Engineer: The problem is how to grip a helical surface where exposed aromatic and aliphatic side chains lie among charged ones, so that covering a greasy patch can also take water away from a charge. The target is a ribosomal biogenesis protein from Ferroplasma sp., and the binder is a 63-residue minibinder.

Target sequence: MYSVRKEIDSIINIYLEKLVSIYTLLDIKYSNDPCLYFSRLKNAGLNEVDGRAAEMGSSLCAFRAYLDTYLRNEIEDYMPSTVHLIGPGLSLDFLLKAGSLKNLVKYPSGTLQILGAEKAFFNHMRKGTPPPKHGIIFNYPGLSALPPNKRGKVARTIANKMAITLKMDYFKTGGNIDSMISEIKNRMSDQV

Starting binder: SDLFSDEEVEEMFEEYGGQEELLYYAEIMLEALPVRGSKNEEFKRMLRILIAKVKEFIAKDAQ

Here is the predicted structure of the unmutated complex.
């Protein structure tokens, strides 16, 4: 289930690219949203094969949305301490990026802090592209709203706590997550 | 002289919250990269150069 969700974005994008190439003359605008494209192709399609192609794309999008809901409900049982710390959505993002809980629990806290930022940081170093996206940890509520000089320190604190909760989840030990949440909130409210 | 001008590095200090914070970020990024892959070798090379340059800035400020 998690491995399917990990790959489904790529599957949708590959399918989209093929359909866009086939239906160039329809000039369907979709704002880089594959699911909007499939909906508009359904309405613009000229024959049964066009309609079926659009429906398959829409079905992939619907299944992805179903998997997001299903996996968010499942991940609380799978990773209860980490879900308590950072929520089900962000926990799922980390799990999908790492591929498994076994892999994720092996990551040092520094790796957790920058996970997902590698390519953006590389591109920034090469040619001063727009300010680099921080890692997926940046989706933690309120983190992106902090001043730049505070974001790194708070992200480090979250990553350090995650390294602990991931071990709790992997070894099924549990612990006091509320105190960790209080520490994170204190660091976020701590003004320069 | 090569990959990073002093001005580019100083801009990064502001983006990442200072010399020590940028050093930490670059070091954990270098540690996180896989051992394999030609793209990773270019990235690692650039990170090592950046780390060395930031350390020079820190050393100058300590004088």
């Amino acid at each position: 289930m998690y491995s399917v969700r990990k790959e489904i974005d790529s599957i949708i994008n590959i399918y989209l690219e093929k359909l866009v190439s086939i239906y160039t003359l329809l000039d369907i605008k979709y704002s880089n949203d594959p699911c909007l494209y499939f909906s508009r192709l359904k309405n613009a399609g000229l024959n049964e094969v066009d309609g079926r192609a659009a429906e398959m794309g829409s079905s992939l999008c619907a299944f992805r949305a179903y998997l997001d809901t299903y996996l968010r409900n499942e991940i609380e049982d799978y990773m209860p301490s980490t879900v308590h710390l950072i929520g089900p959505g962000l926990s799922l993002d980390f799990l999908l990026k790492a591929g498994s809980l076994k892999n994720l629990v092996k990551y040092p806290s520094g790796t957790l802090q920058i996970l997902g930022a590698e390519k953006a940081f590389f591109n920034h170093m090469r040619k001063g592209t727009p300010p680099p996206k921080h890692g997926i940890i940046f989706n933690y509520p309120g983190l992106s709203a902090l001043p730049p000089n505070k974001r790194g320190k708070v992200a480090r604190t979250i990553a350090n706590k995650m390294a602990i909760t991931l071990k709790m989840d992997y070894f099924k030990t549990g612990g006091n997550i509320d105190s960790m949440i209080s520490e994170i909130k204190n660091r976020m409210s701590d003004q320069v | 002289s090569d990959l990073f001008s002093d001005e580019e590095v100083e801009e990064m200090f502001e983006e990442y919250g200072g010399q020590e914070e940028l050093l930490y970020y670059a070091e954990i990024m270098l540690e996180a990269l896989p051992v394999r892959g030609s793209k990773n070798e270019e990235f690692k090379r650039m990170l090592r150069i950046l780390i060395a340059k930031v350390k020079e800035f820190i050393a100058k400020d300590a004088q």

Analyst: The structures here are modeled, so every effect on binding is a prediction, not a measurement. The binder's second helix lies along the target's G110, I114 and F121, while its third covers F122 and M125. Residues numbered 97 or higher are the target's; all others we discuss are the binder's.

Engineer: What's the likely effect of Y24E, Y25W and M29L together?

Analyst: Likely a large loss in binding, so we keep the starting binder as the working design. Y24 rests against the target's R156, Y25 against I114 and F121, and M29 against I114, E118 and F121. The mutant has no reliable placement, so its contacts are unknown. Reshaping three interface side chains may spoil the fit, but none can be singled out.

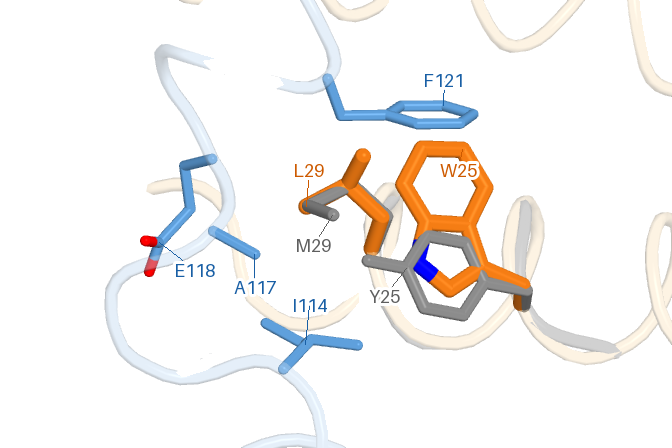
Y25W and M29L are overlaid on the earlier pose near I114, E118 and F121, with old side chains gray, new ones orange and target residues blue. Here and below, any dashes link polar atoms that lie close in one sampled model; a bond that most other predictions lack is treated as absent in the text.

Engineer: Do Y16W and A32L reduce the binder's affinity for the target?

Analyst: No, predicted affinity seems steady, and neither is kept. In the first helix, W16 retains the tyrosine's contacts with F121 and P132, adds P131 and hydrogen-bonds to H124. L32 keeps T111 but trades I114 for L115. Meanwhile E15 loses its own bond to H124 and M12 leaves F121, so gains and losses may cancel.

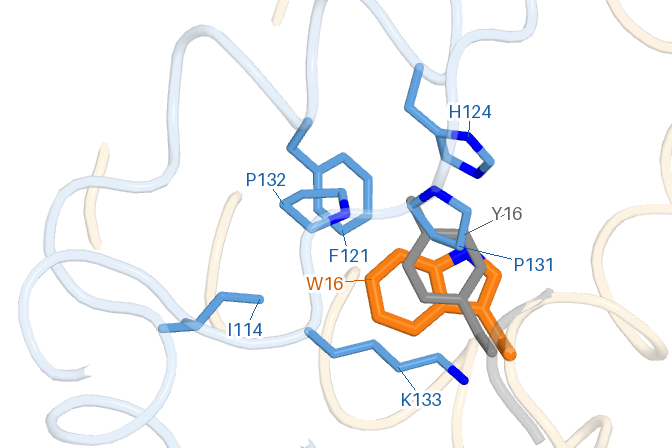
Y16W is shown near F121, H124, P131 and P132, with the old binder laid onto the new pose.

Engineer: How would E21Q with M29N change the interaction?

Analyst: It is predicted to weaken it greatly, and no dependable pose emerges. E21, in the second helix, touches K153 and forms a salt bridge with R156, which neutral glutamine cannot do. Asparagine puts a short polar group where methionine covers I114 and F121. Either could be costly, and both are dropped.

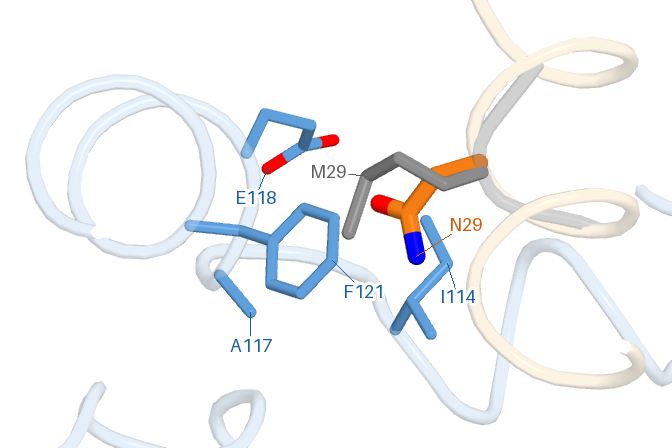
M29N is overlaid on the earlier pose beside I114, E118 and F121.

Engineer: Is P34D with F43K an upgrade over the working design?

Analyst: Yes, it's a predicted upgrade and becomes the working design. Position 34 has no lasting target contact either way. In the third helix, F43 touches E118, F121, F122 and M125, whereas K43 keeps only F122. However, M29 now reaches F122, and V35 meets Y107 and P108. The binder may settle differently without the ring or the helix-straining proline, but the credit belongs to the pair.

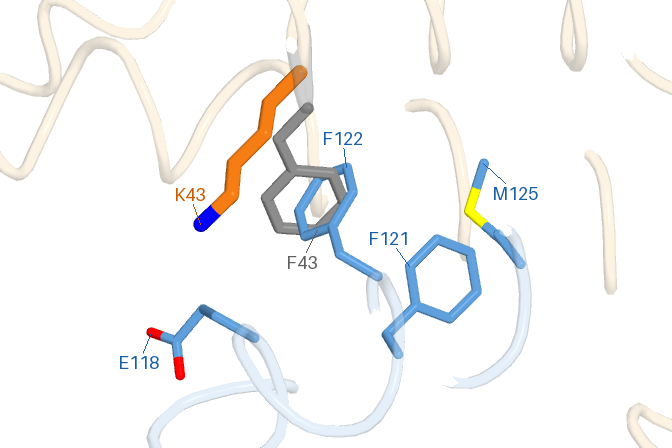
F43K is shown with E118, F121, F122 and M125.

Engineer: True or false: the M46E mutant binds less tightly than the working design.

Analyst: False; predicted binding is roughly equal, so M46 stays. This third-helix methionine lies against M125 and R126. Glutamate gives up that packing for a salt bridge with R126, apparently an even exchange.

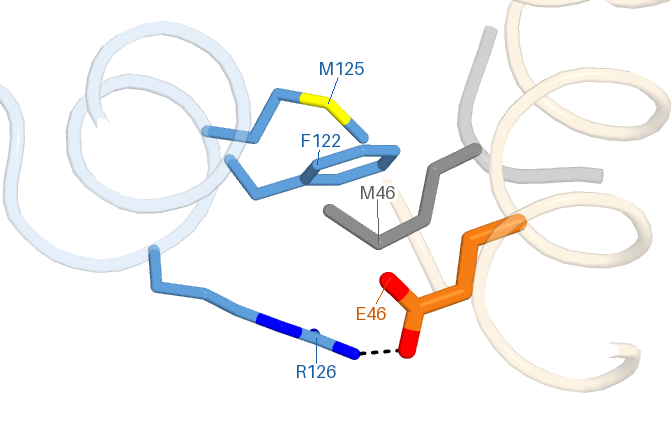
M46E is shown with F122, M125 and R126.

Engineer: Would M46K likely compromise the binder's hold?

Analyst: Unlikely; the hold probably stays the same, and again we keep methionine. Lysine replaces the packing with a positive charge near the positive R126. Since neither charge matters much here, I infer that water screens this position.

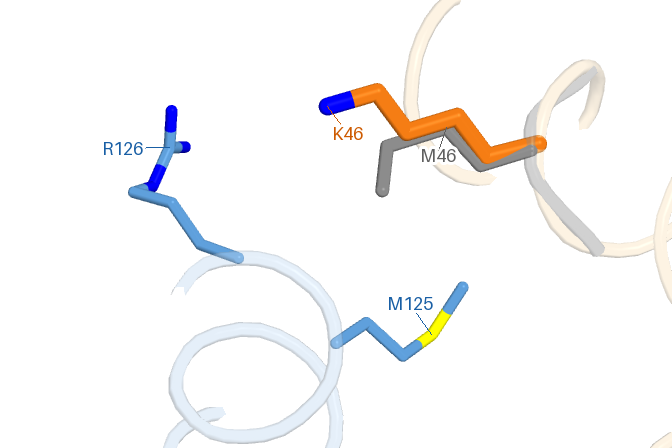
M46K is shown with M125 and R126.

Engineer: What should we expect from G17N with R36V?

Analyst: Likely a loss in binding, so neither is kept. Loop residue 17 only grazes the target before and after. R36, in the second helix, lies against Y107, T111 and L115, hydrogen-bonds to Y107 and the K97 backbone, and forms a salt bridge with E118. Valine retains only the packing against Y107. It may be too short, though losing a flexible glycine could also contribute.

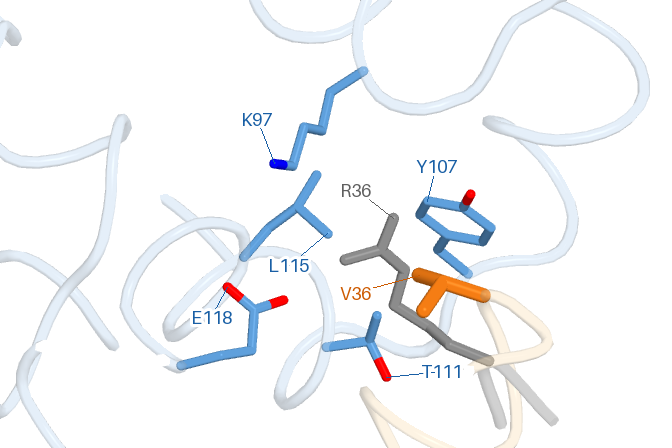
R36V is shown with K97, Y107, T111, L115 and E118.

Engineer: Do E21D and A32T lower affinity?

Analyst: Yes, predicted affinity falls sharply, and both are dropped. Aspartate keeps the charge but is one carbon shorter, and the contacts with K153 and R156 disappear. T32 keeps alanine's contacts with T111 and I114 and adds a hydrogen bond to T111, while R36 loses touch with that residue. The missing salt bridge is a plausible cause, as is crowding by threonine.

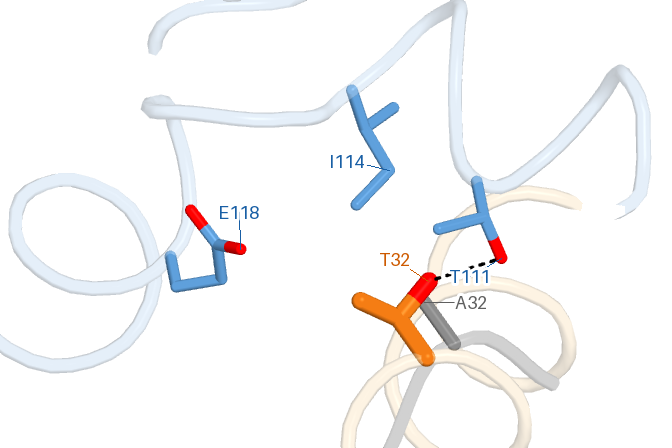
A32T is shown with T111, I114 and E118.

Engineer: How would R36L change the interaction?

Analyst: It is expected to strengthen it, and this mutant becomes the working design. Leucine gives up arginine's hydrogen bonds and salt bridge but still covers Y107, T111 and L115. Those polar bonds may barely repay the cost of taking arginine out of water. This also suggests that the valine mutant suffered from short reach or from G17N, rather than from losing the charge.

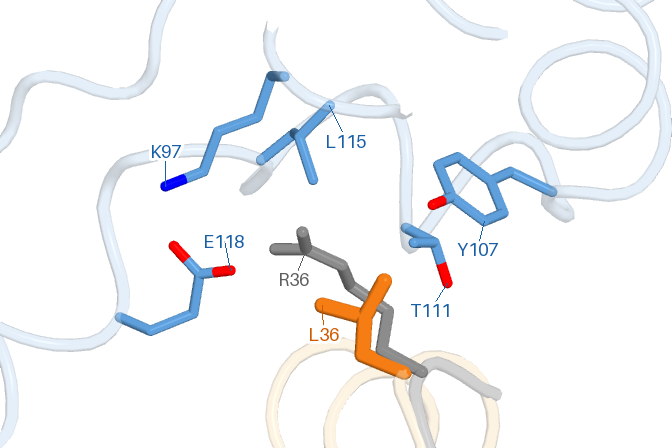
R36L is shown with K97, Y107, T111, L115 and E118.

Engineer: Is M29I with L50V an upgrade?

Analyst: No, it's a large predicted downgrade, and we keep neither. M29 spans I114, E118, F121 and F122, while isoleucine reaches only F121. In the third helix, L50 rests against M125, which valine merely brushes. Both replacements are shorter and branch near the backbone, so hydrophobicity without reach seems insufficient.

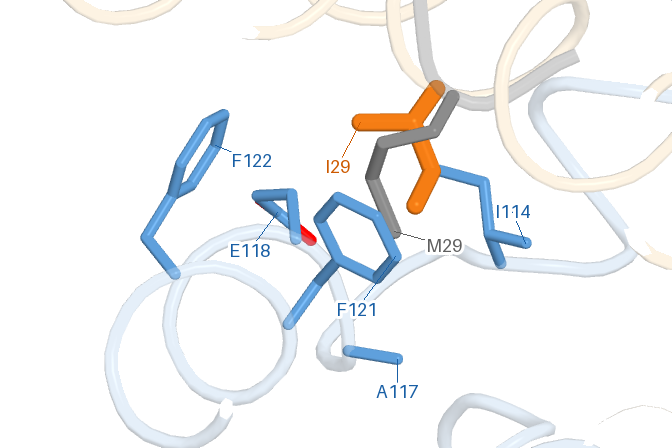
M29I is shown with I114, A117, E118, F121 and F122.

Engineer: True or false: the mutant with E8F, A32G and N40D binds less tightly than the working design.

Analyst: False; it is predicted to bind more tightly, and all three are carried forward. E8, in the first helix, has no stable contact, but F8 lies against H124 and M125. G32 only skims T111 and I114, where alanine sits snugly, and M29 gains A117. Loop position 40 stays off the target. New aromatic packing or a closer approach of the second helix could explain the gain, but neither is isolated.

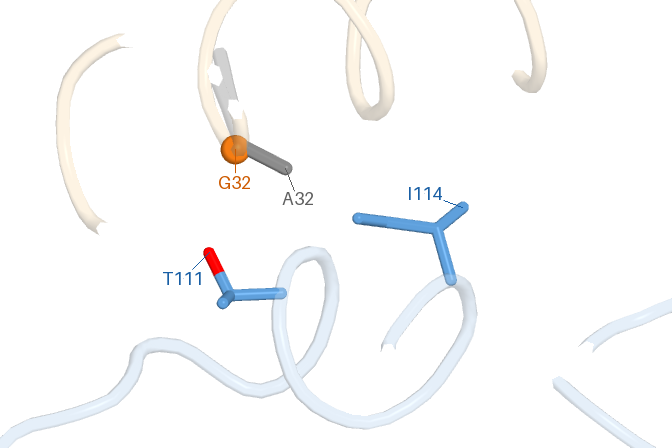
A32G is shown with T111 and I114.

Engineer: Would M29D with L33I likely compromise the hold?

Analyst: Yes, probably severely, so both are dropped. No trustworthy pose is found. Aspartate would put a negative charge beside the target's E118, where methionine covers mostly nonpolar surface. Isoleucine might also disturb the contact that L33, one helical turn along, makes with F122.

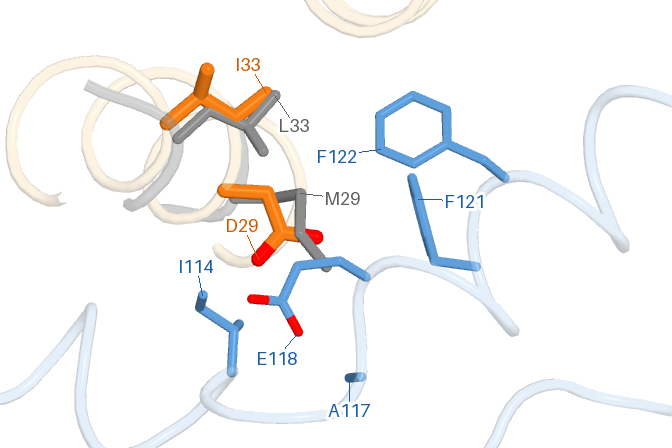
M29D and L33I are overlaid on the earlier pose near I114, E118, F121 and F122.

Engineer: What's the likely effect of M29P, K43M and M46Q?

Analyst: Likely a large loss in binding, and the working design stands. K43 normally meets F122, and M46 meets M125 and R126, but the mutant's placement is too uncertain to read. I suspect proline, which removes methionine's reach and a backbone hydrogen bond within the second helix. The other mutations may contribute.

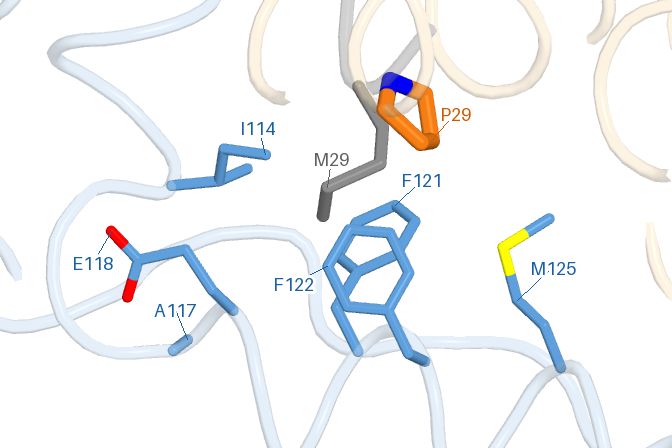
M29P is shown with I114, E118, F121, F122 and M125.

Engineer: Do E11K and E14K reduce affinity?

Analyst: No, modeled affinity seems steady, and they aren't kept. Both sit in the first helix. Position 11 stays clear of the target and position 14 just grazes P148 with either side chain, which probably explains why reversing their charges matters so little.

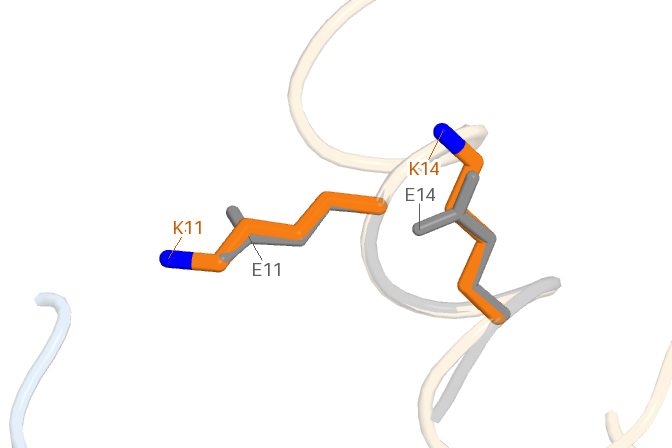
E11K and E14K are shown with no target residue close enough to be drawn.

Engineer: How would E21R, Y24E and L36M change the interaction?

Analyst: They are predicted to weaken it greatly, so none is kept. R21 loses K153 and R156, as might be expected of a positive charge facing two others. E24 fails to replace tyrosine's contact with R156, despite its complementary charge. M36 keeps Y107 but loses T111 and L115. Both ends of the second helix lose contacts, so the blame can't be apportioned.

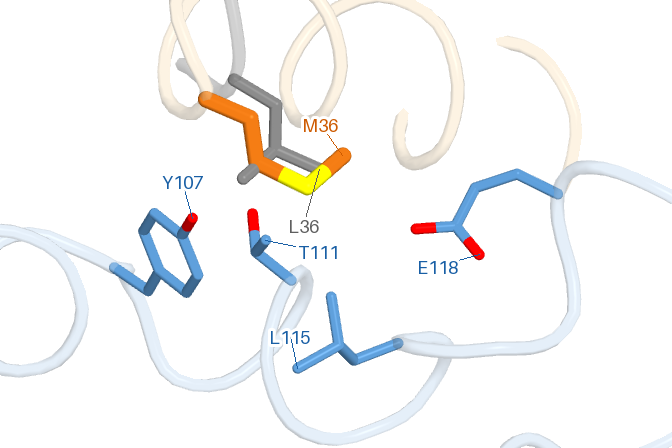
L36M is shown with Y107, T111, L115 and E118.

Engineer: Is E15S with M29Y an upgrade?

Analyst: No, it's a large predicted downgrade, and both are dropped. S15 touches P131 but loses glutamate's hydrogen bond to H124. Y29 keeps most of methionine's partners but misses F122, and neighboring Y25 shifts off F121 toward Q113 and G152. The rigid ring may displace its neighbor, though the lost hydrogen bond could matter too.

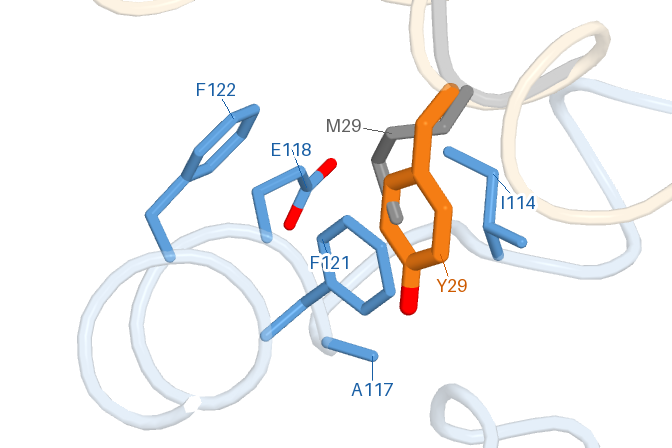
M29Y is shown with I114, A117, E118, F121 and F122.

Engineer: True or false: the Y25A mutant binds less tightly than the working design.

Analyst: True, it is predicted to bind less tightly, so Y25 stays. Tyrosine lies against I114 and F121, and alanine reaches neither. With only one mutation, this is good evidence that covering that hydrophobic patch matters.

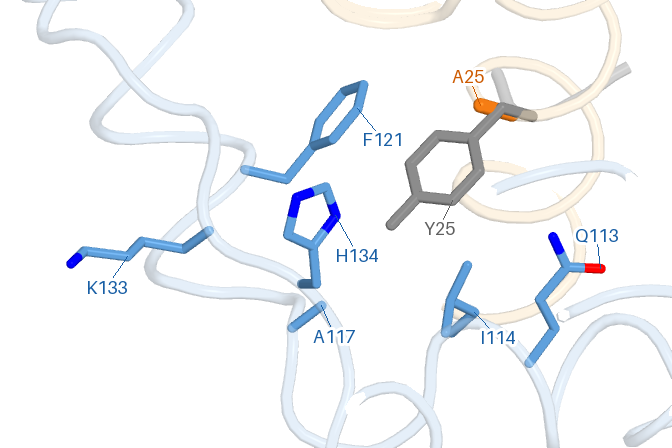
Y25A is shown with Q113, I114, A117 and F121.

Engineer: Would E14K with K44H likely compromise the hold?

Analyst: Unlikely; it probably stays the same, as does the working design. Position 14 still only brushes P148, and position 44, in the third helix, makes no steady contact either way. A new salt bridge from E42 to R126 brings no evident benefit.

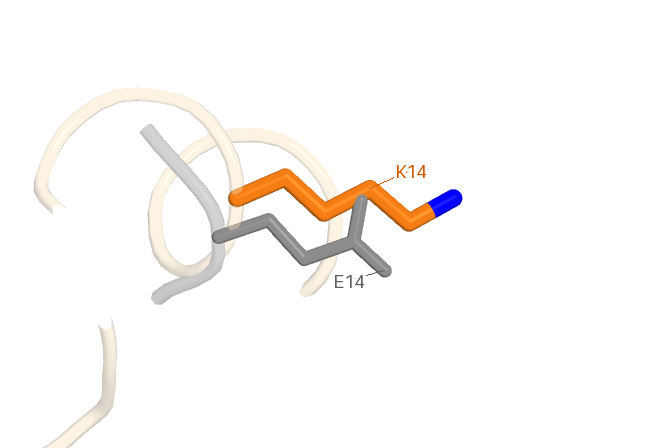
E14K is shown with no target residue near enough to be drawn.

Engineer: Which design comes out best overall?

Analyst: The one carrying E8F, A32G, P34D, R36L, N40D and F43K. It is predicted to bind far better than the start, with a confidently modeled interface.

Final binder: SDLFSDEFVEEMFEEYGGQEELLYYAEIMLEGLDVLGSKDEEKKRMLRILIAKVKEFIAKDAQ

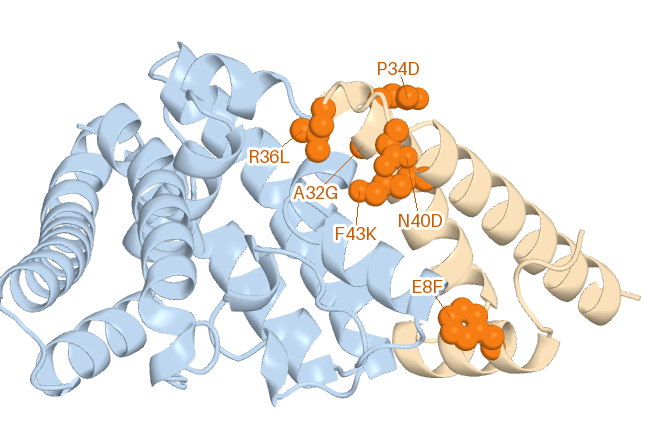
The final complex shows the target in pale blue, the binder in pale orange and side chains that differ from the start as orange spheres.

Engineer: So what does this target want from a binder?

Analyst: The predictions favor nonpolar coverage from the second helix: tyrosine at 25 over I114 and F121, long, flexible methionine at 29 reaching F122, and leucine at 36 against Y107, T111 and L115. I28, L33 and V35 fill out that face. At the basic K153 and R156 patch, they favor glutamate at 21 with tyrosine at 24. The evidence for 21, 24 and 29 comes only from combined mutations, as does that for phenylalanine at 8, glycine at 32 and lysine at 43.

They argue against trimming Y25 and against shortening, neutralizing or reversing E21. Replacing M29 also looks risky, since every mutant doing so fares far worse. Charge changes at 11, 14, 44 and 46 appear to offer little, and an added salt bridge or hydrogen bond is no guarantee of tighter predicted binding.